Mutating an antibody against a Culex protein

Our target is a putative farnesoic acid O-methyl transferase from Culex mosquitoes, or possibly one domain of it. The site is a patch of strands and neighboring loops, mixing aromatic and polar side chains.

The target sequence: MFLRIVLLAVAVGAYPGGYLIDNEFEVTSGCQQLNANIGYNADHPYYGMGQFRNVEIENGTTRMRMGVLGDRNAYIRLAPTSRPYSSTLMHEIVISHTINCETYLQRYVRTAPNSFYSHEWFKKINTMDWMSSYAPLMFTVEITKAGRVTVTRDYHSVPFIDETDSTVSTDYIGFVNWATNERVIFFVDCPLKE

The starting antibody Fv: VH: QVQLVQSGAEVKKPGASVKVSCRASGYNFTDYVMHWVRQAPGQGLEWMGWSHPKDGKTNYTQKFQGRVTLTTDTSINTAYMELSRLRPDDTAVYYCARLPLRPTPDDDEEPWGQGTLVTVSS VL: QSVLTQPPSASGSPGQSVTISCTGTSNDVGRIFFVSWYQHHPGKAPKLMIYEAPYRASGVPDRFSGSKSGNTASLTVSGLQAEDEADYYCNSTQKKGRVVFGGGTKLTVL

A model of the two together, with the target as the first chain:
Amino acid sequence: MFLRIVLLAVAVGAYPGGYLIDNEFEVTSGCQQLNANIGYNADHPYYGMGQFRNVEIENGTTRMRMGVLGDRNAYIRLAPTSRPYSSTLMHEIVISHTINCETYLQRYVRTAPNSFYSHEWFKKINTMDWMSSYAPLMFTVEITKAGRVTVTRDYHSVPFIDETDSTVSTDYIGFVNWATNERVIFFVDCPLKE
Amino acid sequence: QVQLVQSGAEVKKPGASVKVSCRASGYNFTDYVMHWVRQAPGQGLEWMGWSHPKDGKTNYTQKFQGRVTLTTDTSINTAYMELSRLRPDDTAVYYCARLPLRPTPDDDEEPWGQGTLVTVSS
Amino acid sequence: QSVLTQPPSASGSPGQSVTISCTGTSNDVGRIFFVSWYQHHPGKAPKLMIYEAPYRASGVPDRFSGSKSGNTASLTVSGLQAEDEADYYCNSTQKKGRVVFGGGTKLTVL
């Protein structure tokens, strides 16, 4: 059946006289879903790394596969505690920040949900058109014991973030959007790829 | 409501020091960095530095390193800017401000102090 | 001396649009990072207008808009009104919470 629909190269239920479109969300199979919609400066929950089924920890190296759905402004926070408000050094993977879609790793010392200081960031890249509200951007975060943080897209071998900071913690993780009207769906705890 | 209220105008001679106060209210003073910015007559805004009330850390622009001291007194929610070895070109309006680091559409406007005129003349 | 470059002046007639640029250098100090725009009328404290393009601060009319491309941020004021005559400063937040202001642009409404 599907071999005869080669021109469209998709399989989505049958339409008389139509064509089949690949399900762009098949890559999220086995993930959990979290809707980030309370804003960057809100009091976010931070989840203990040990609660995830598919996060791999081997010889101090943590590997996590996840995805983001939305137009831009996805943030993944890495913190040493579940309430990082006691002058807490923490890190944040920034994906497609604002209209220019800048992507980078940053760190800071957080004192409140909406306040931090000692702000530092690493090399920025442009990821224009990577995020979409129509198909998830899937990637794997790897953090070694020595503090090397890599973020690599599905089906790519070269990470788009590759930074080293020995102070990074993998104890807790938070999933954050920018404005309350700019929701980001996170696919988390995804089965790892080979 | 967040407010920053500064001390009154000062007139100083060259070589003296000035200490401008900035009293904060309406928020948890120890959670936020306080910035200091000045504007000399006919000049643009010039960032001087910040202090953090939580741990006393500071960061100064190079131009003011060695002459500026930023401090806080958490018992009265007050930040201070002291500028030493004053010169006539230090004549300016000095502002304290909670300059937003990462504002979003969901955040309230961050206030500035009303400004303190410091005049340095002989 | 500012490492963020703005034109010293800009002008337009009532109802027209004016765009003010703010260009950083490629070094760590002059690079455009978290950009904001302030309006400053003499004798008043500066007022935040635009942050993190394209976001407007509360109470700012939608005729003010912001954008950023590479090391250049832009403020556009459309439908110019007499009260828009002011000094406009770009502001960039740098590493370690350091802040840089542009040299300022005097906007004149003709």
């Amino acid at each position: 059946m599907f071999l005869r629909i080669v021109l469209l190269a998709v399989a989505v239920g049958a339409y008389p006289g139509g064509y089949l479109i690949d399900n762009e969300f098949e890559v999220t199979s086995g993930c959990q879903q979290l809707n980030a919609n309370i804003g960057y400066n809100a009091d976010h929950p931070y989840y203990g790394m040990g609660q995830f089924r598919n996060v791999e920890i081997e010889n101090g190296t943590t590997r996590m596969r996840m995805g983001v759905l939305g137009d831009r402004n996805a943030y993944i926070r890495l913190a040493p505690t579940s309430r990082p408000y006691s002058s807490t050094l923490m890190h944040e993977i920034v994906i497609s920040h604002t209209i220019n879609c800048e992507t980078y790793l940053q760190r800071y010392v957080r004192t409140a949900p909406n306040s931090f200081y000692s702000h530092e960031w690493f090399k920025k890249i442009n990821t224009m058109d990577w995020m979409s509200s129509y198909a998830p951007l899937m990637f794997t975060v790897e953090i070694t014991k020595a503090g090397r943080v890599t973020v690599t897209r599905d089906y790519h071998s070269v990470p788009f973030i590759d930074e080293t900071d020995s102070t990074v913690s993998t104890d807790y993780i938070g999933f954050v959007n920018w404005a309350t009207n700019e929701r980001v769906i996170f696919f988390v705890d995804c089965p790892l790829k080979e | 409501q967040v407010q920053l209220v500064q001390s009154g105008a000062e007139v100083k001679k060259p070589g003296a020091s000035v200490k401008v106060s900035c009293r904060a209210s309406g928020y948890n003073f120890t959670d936020y960095v306080m910035h200091w910015v000045r504007q000399a007559p006919g000049q643009g805004l010039e960032w001087m530095g910040w202090s953090h009330p939580k741990d006393g850390k500071t960061n100064y622009t190079q131009k003011f390193q060695g002459r500026v001291t930023l401090t806080t007194d958490t018992s009265i929610n007050t930040a201070y800017m002291e500028l030493s070895r004053l010169r006539p070109d230090d004549t300016a309006v000095y502002y304290c401000a909670r300059l937003p680091l990462r504002p979003t559409p969901d955040d309230d406007e961050e206030p500035w102090g009303q400004g303190t005129l410091v005049t340095v003349s002989s | 001396q500012s490492v963020l470059t703005q034109p010293p002046s800009a002008s337009g007639s009532p109802g027209q649009s004016v765009t003010i640029s703010c260009t950083g250098t490629s070094n760590d100090v002059g690079r455009i990072f978290f950009v904001s725009w302030y309006q400053h009328h003499p004798g008043k404290a500066p007022k935040l207008m635009i942050y993190e393009a394209p976001y407007r601060a509360s109470g700012v009319p939608d005729r003010f808009s912001g954008s950023k491309s590479g090391n250049t941020a832009s403020l556009t004021v459309s439908g110019l009104q007499a009260e828009d005559e002011a000094d406009y400063y770009c502001n960039s937040t740098q590493k370690k919470g350091r802040v840089v202001f542009g040299g300022g642009t005097k906007l004149t409404v003709l």

H: marks heavy-chain residues and L: light-chain residues, numbered sequentially along each chain; residues without a prefix are the target's. Nobody has measured binding here, and every structure and outcome is a computed prediction. We compare each variant with the parent sequence, the best design so far.

We begin with H:P105->W, L:A53->S and L:Y55->M. The proline rests on A179, the alanine grazes T98 and I99, and the tyrosine lies against W178 and hydrogen-bonds to N73 and E182. With these mutations, the binder is predicted to bind far less tightly. No reliable pose emerges, so we cannot single out a cause.

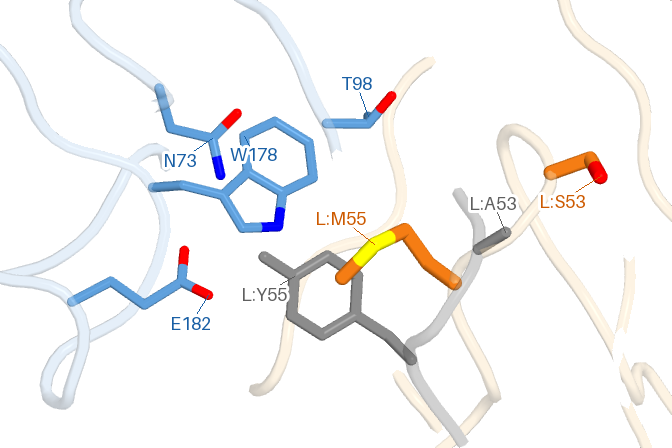
L:Y55->M and L:A53->S near N73, T98, W178 and E182, with old side chains gray, new ones orange and target residues blue. Each close-up shows one of several predicted models, with close polar atoms joined by dashes; a bond that most other predictions lack is treated as absent in the text.

Next come H:D31->Y, H:H52->Q and H:R102->Y. The aspartate's backbone bonds to T111 and S115, the histidine touches Y117, and the arginine lies against Y40, F116 and W178. When these enter the parent sequence, predicted binding is greatly weakened. The placement is again uncertain; disturbing several contact points together may be too much.

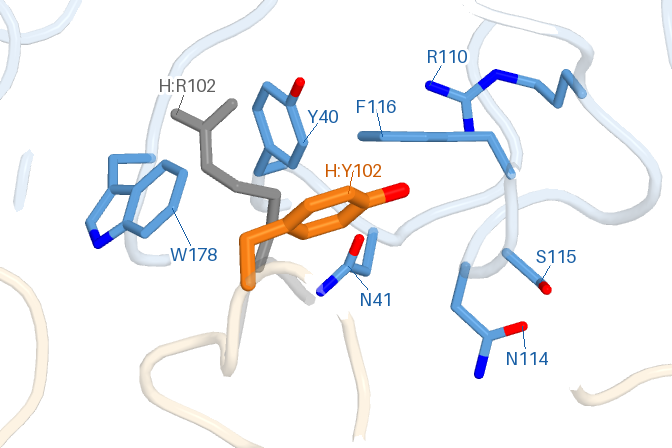
H:R102->Y near Y40, N41, F116 and W178, laid onto the parent's pose.

Now take H:L101->P, in CDR-H3, where leucine touches F116 and H119. The predicted effect is favorable, and this becomes the parent sequence. Proline keeps F116 and trades H119 for S115. Its ring restricts the backbone, which may hold the loop in a shape that suits this strand.

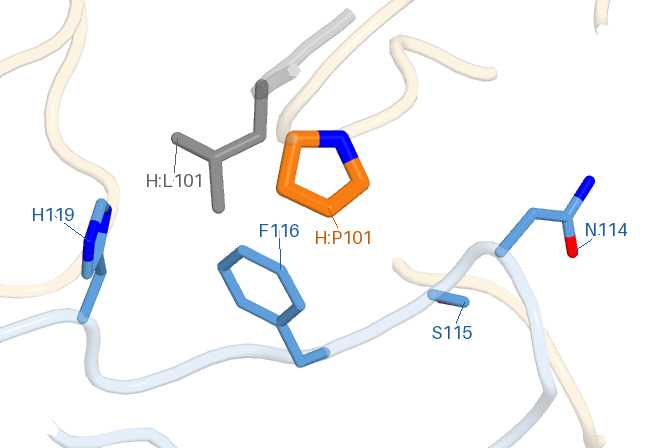
H:L101->P beside S115, F116 and H119.

We then combine H:P101->A, L:E52->N and L:Y55->F. The proline meets S115 and F116, the glutamate hydrogen-bonds to H97, and the tyrosine bonds to N73 and E182 beside W178. The prediction is a large loss. Alanine keeps only F116, asparagine loses H97, and phenylalanine keeps only W178. Thinner contact on both chains probably adds up.

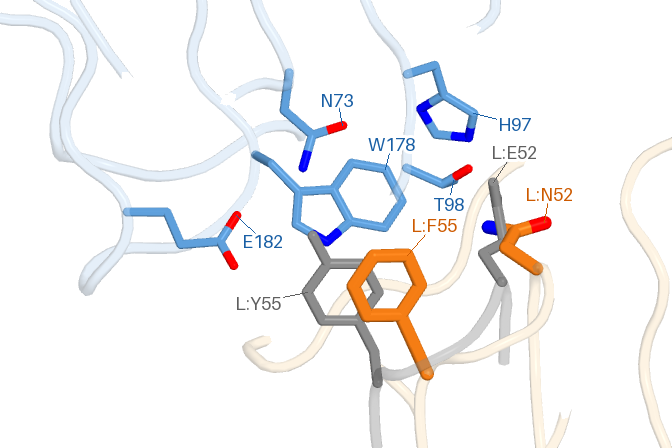
L:Y55->F and L:E52->N near N73, H97, W178 and E182.

In CDR-H2, H:K57->V replaces a lysine that just brushes Y117. If we make it, the binder is expected to bind better, so we carry it forward. Valine packs against Y117, and a compact, nonpolar side chain plausibly suits that ring better than a flexible, charged one.

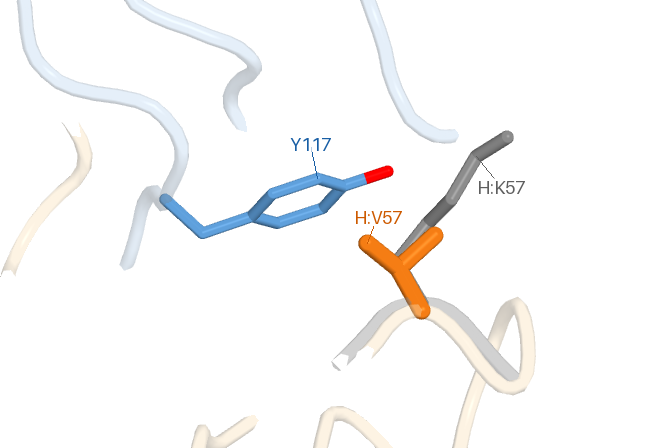
H:K57->V beside Y117.

Consider H:P101->L with L:G30->D and L:I32->P. The proline sits on S115 and F116, while neither light-chain residue makes lasting contact. Under these mutations, modelled binding is worse. Leucine gives up S115, the aspartate only grazes K124, and the new proline stays clear of the target. This fits a preference for proline at H:101, though the CDR-L1 mutations may contribute.

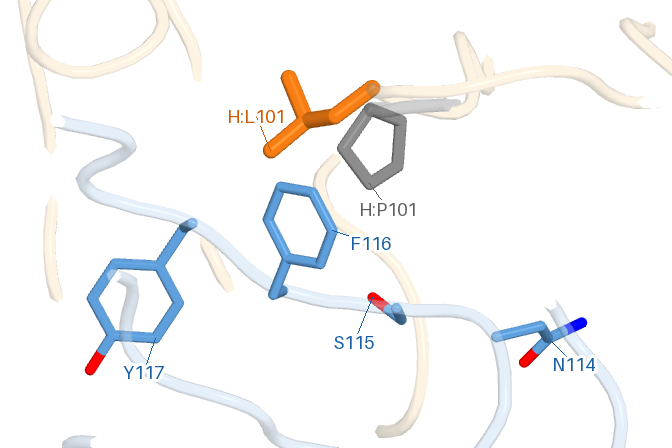
H:P101->L beside S115 and F116.

L:R31->Y changes a CDR-L1 arginine that scarcely reaches K124. With it, the binder is predicted to bind about as tightly, and the parent sequence stays. Tyrosine finds no stable partner, suggesting that this position lies outside the working interface.

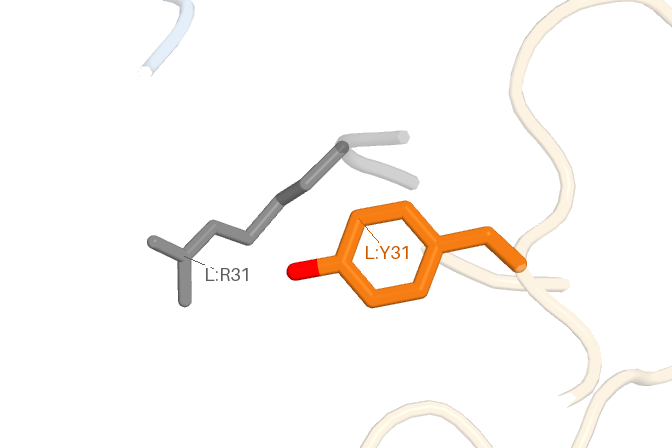
L:R31->Y, with the old binder laid onto the new pose and no target residue close enough to draw.

Back in CDR-H3 is H:D106->K. The aspartate touches A179 and hydrogen-bonds to T180, including its backbone. When lysine is introduced, predicted binding is sharply weakened. There is no trustworthy pose to inspect, but lysine is longer, positive, and unable to accept hydrogen bonds with its side chain, any of which could matter.

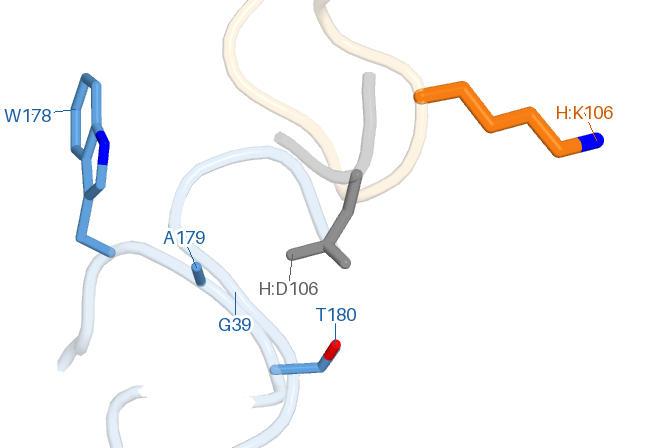
H:D106->K near W178, A179 and T180, laid onto the parent's pose.

L:P54->D alters a CDR-L2 proline resting on I99. The computed effect is neutral, so we keep the proline. Aspartate also touches I99, suggesting that this contact does not depend on the ring.

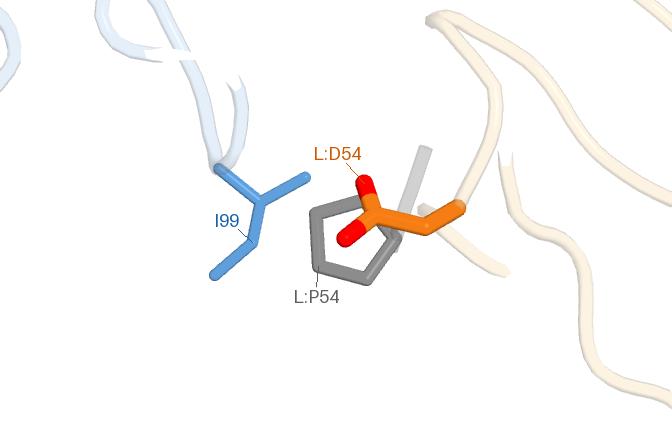
L:P54->D beside I99.

Now we try H:D107->L, L:F33->V and L:A53->L. The aspartate touches N41 and hydrogen-bonds to N114, the phenylalanine packs on W121, and the alanine skims T98 and I99. Here the prediction is a loss. All stay near their partners, but the N114 bond disappears, as does the salt bridge from L:K68 to E102. Those polar losses may explain it, though no mutation is isolated.

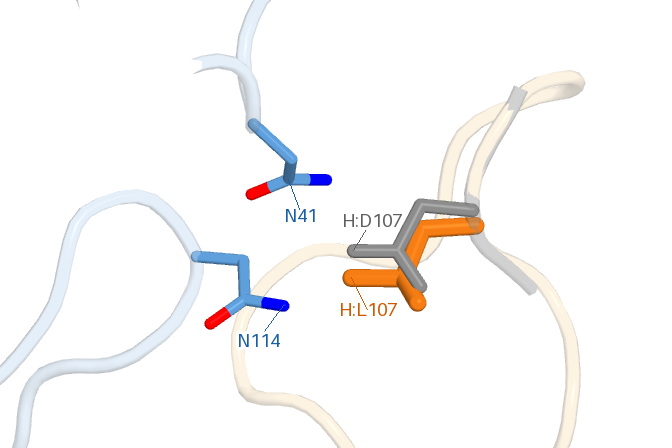
H:D107->L between N41 and N114.

H:T104->V swaps a hydroxyl for a methyl where threonine meets Y40 and W178. If we make it, the binder is expected to bind far worse. Valine keeps those contacts and adds N41, but H:R102 loses its backbone bond to N41, H:P101 leaves S115, and H:D106 leaves A179. Perhaps the hydroxyl supports the shape of the whole loop.

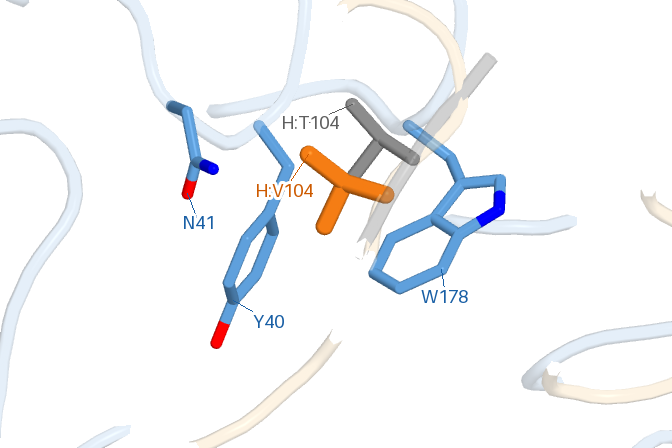
H:T104->V near Y40, N41 and W178.

We return to the arginine at the edge of K124 with L:R31->L. Under this mutation, predicted binding is essentially unaffected, and the parent sequence stays. Leucine makes no lasting contact. L:Y55 also loses its hydrogen bonds to N73 and E182, which suggests they are dispensable.

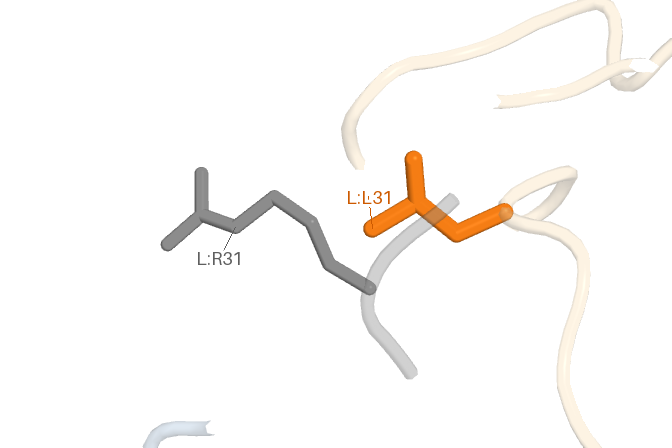
L:R31->L, with the old binder laid onto the new pose and no target residue near enough to show.

H:R102->T shortens the arginine lying against Y40, F116 and W178. With it, the binder is predicted to bind much less tightly. Threonine retains Y40, W178 and the backbone bond to N41, but loses F116, and neighboring CDR-H3 contacts shift. Arginine's reach and flat, charged tip probably suit this aromatic cluster.

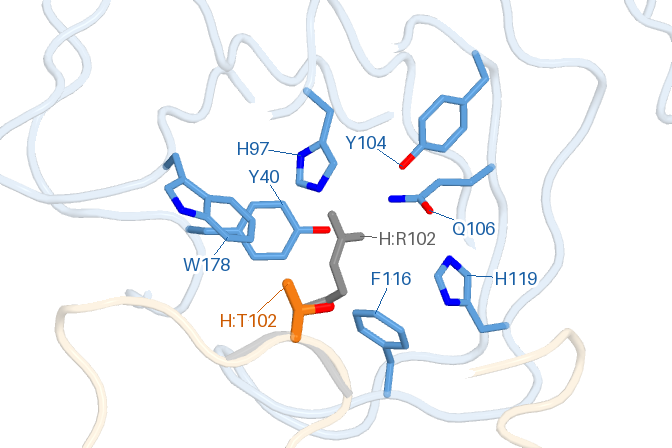
H:R102->T near Y40, F116, H119 and W178.

Next are H:H52->L, L:F33->H and L:T93->E. The histidine hydrogen-bonds to T111 and touches Y117, the phenylalanine rests on W121, and the threonine only grazes W121. When these are introduced, predicted binding improves, giving us a new parent sequence. Leucine packs on T111 and Y117 without the hydrogen bond, and the new histidine keeps W121. The glutamate bonds to H119, as H:R102 now does too. Engaging H119 is a plausible reason, but the credit belongs to the set.

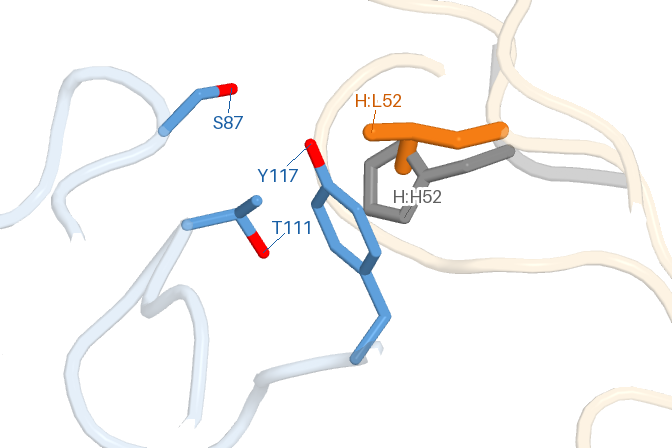
H:H52->L near S87, T111 and Y117.

Take H:K54->E, H:P103->S and L:Q94->L. The lysine bonds to the backbone of Y85, while the proline and glutamine lightly touch W178 and W121, respectively. The predicted effect is unfavorable. Glutamate bonds to S87 instead, and the other replacements remain marginal. Despite new bonds elsewhere, H:D55 loses its bond to Y117 and H:D107 its bond to N114, perhaps because the loops shift.

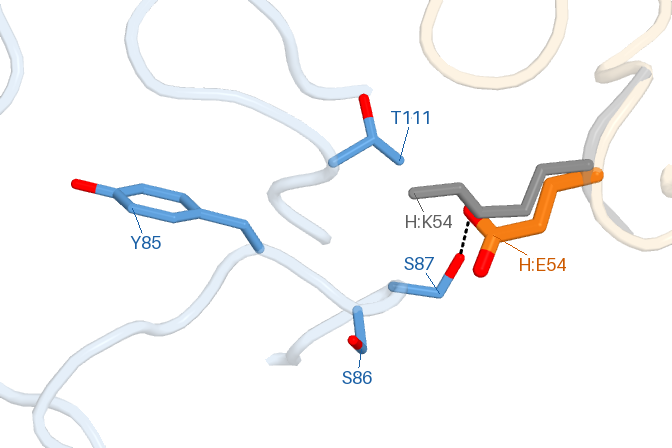
H:K54->E near Y85, S86 and S87.

H:D106->N removes the charge from the aspartate that touches A179 and bonds to T180. The prediction is no real change, so the aspartate stays. Asparagine loses A179 but keeps the bonding to T180. Set beside the lysine result, this suggests that a short hydrogen-bond acceptor matters more than negative charge.

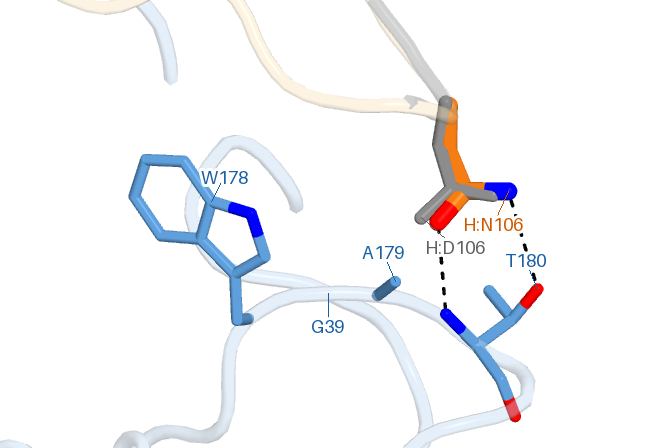
H:D106->N near A179 and T180.

We also try H:P103->W, H:D107->E and L:G97->A. The proline skims W178, the aspartate touches N41 and bonds to N114, and the glycine brushes S118 and H119. If we make these, the binder is expected to bind worse. Tryptophan adds little contact, glutamate keeps N114 but leaves N41, and alanine meets S118. H:R102 also loses its bond to H119, so altered loop geometry may be responsible.

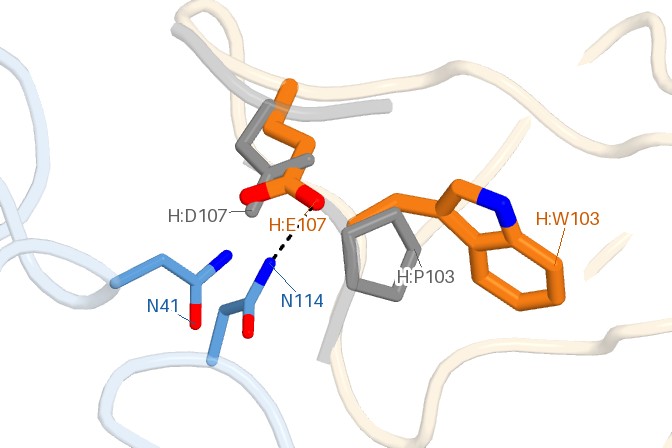
H:D107->E and H:P103->W, shown with N41 and N114.

The best design overall carries H:L101->P, H:K57->V, H:H52->L, L:F33->H and L:T93->E. It is predicted to bind far better than the start, with a confidently modelled interface.

Its sequence: VH: QVQLVQSGAEVKKPGASVKVSCRASGYNFTDYVMHWVRQAPGQGLEWMGWSLPKDGVTNYTQKFQGRVTLTTDTSINTAYMELSRLRPDDTAVYYCARLPPRPTPDDDEEPWGQGTLVTVSS VL: QSVLTQPPSASGSPGQSVTISCTGTSNDVGRIHFVSWYQHHPGKAPKLMIYEAPYRASGVPDRFSGSKSGNTASLTVSGLQAEDEADYYCNSEQKKGRVVFGGGTKLTVL

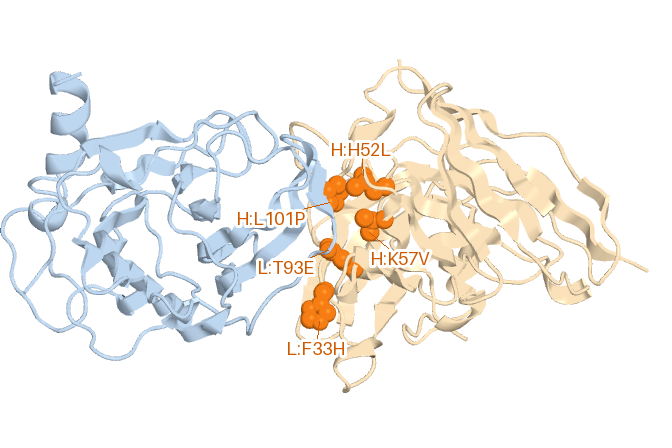
The final complex, with the target pale blue, the binder pale orange and the mutated side chains as orange spheres.

So what does this target want? The predictions favor a CDR-H3 with proline at H:101 against S115 and F116, arginine at H:102 among Y40, F116 and W178, threonine at H:104, and a short acceptor, aspartate or asparagine, at H:106 for T180. Around Y117, they favor nonpolar packing, most clearly from valine at H:57.

With less certainty, since these were changed only in groups, they favor leucine at H:52, aspartate at H:107 for N41 and N114, a ring at L:33 for W121, tyrosine at L:55 for W178, and glutamates at L:52 and L:93 for H97 and H119. L:31 and L:54 tolerate the replacements tried. What they argue against is shortening H:102 to threonine, removing the hydroxyl at H:104, or placing lysine at H:106.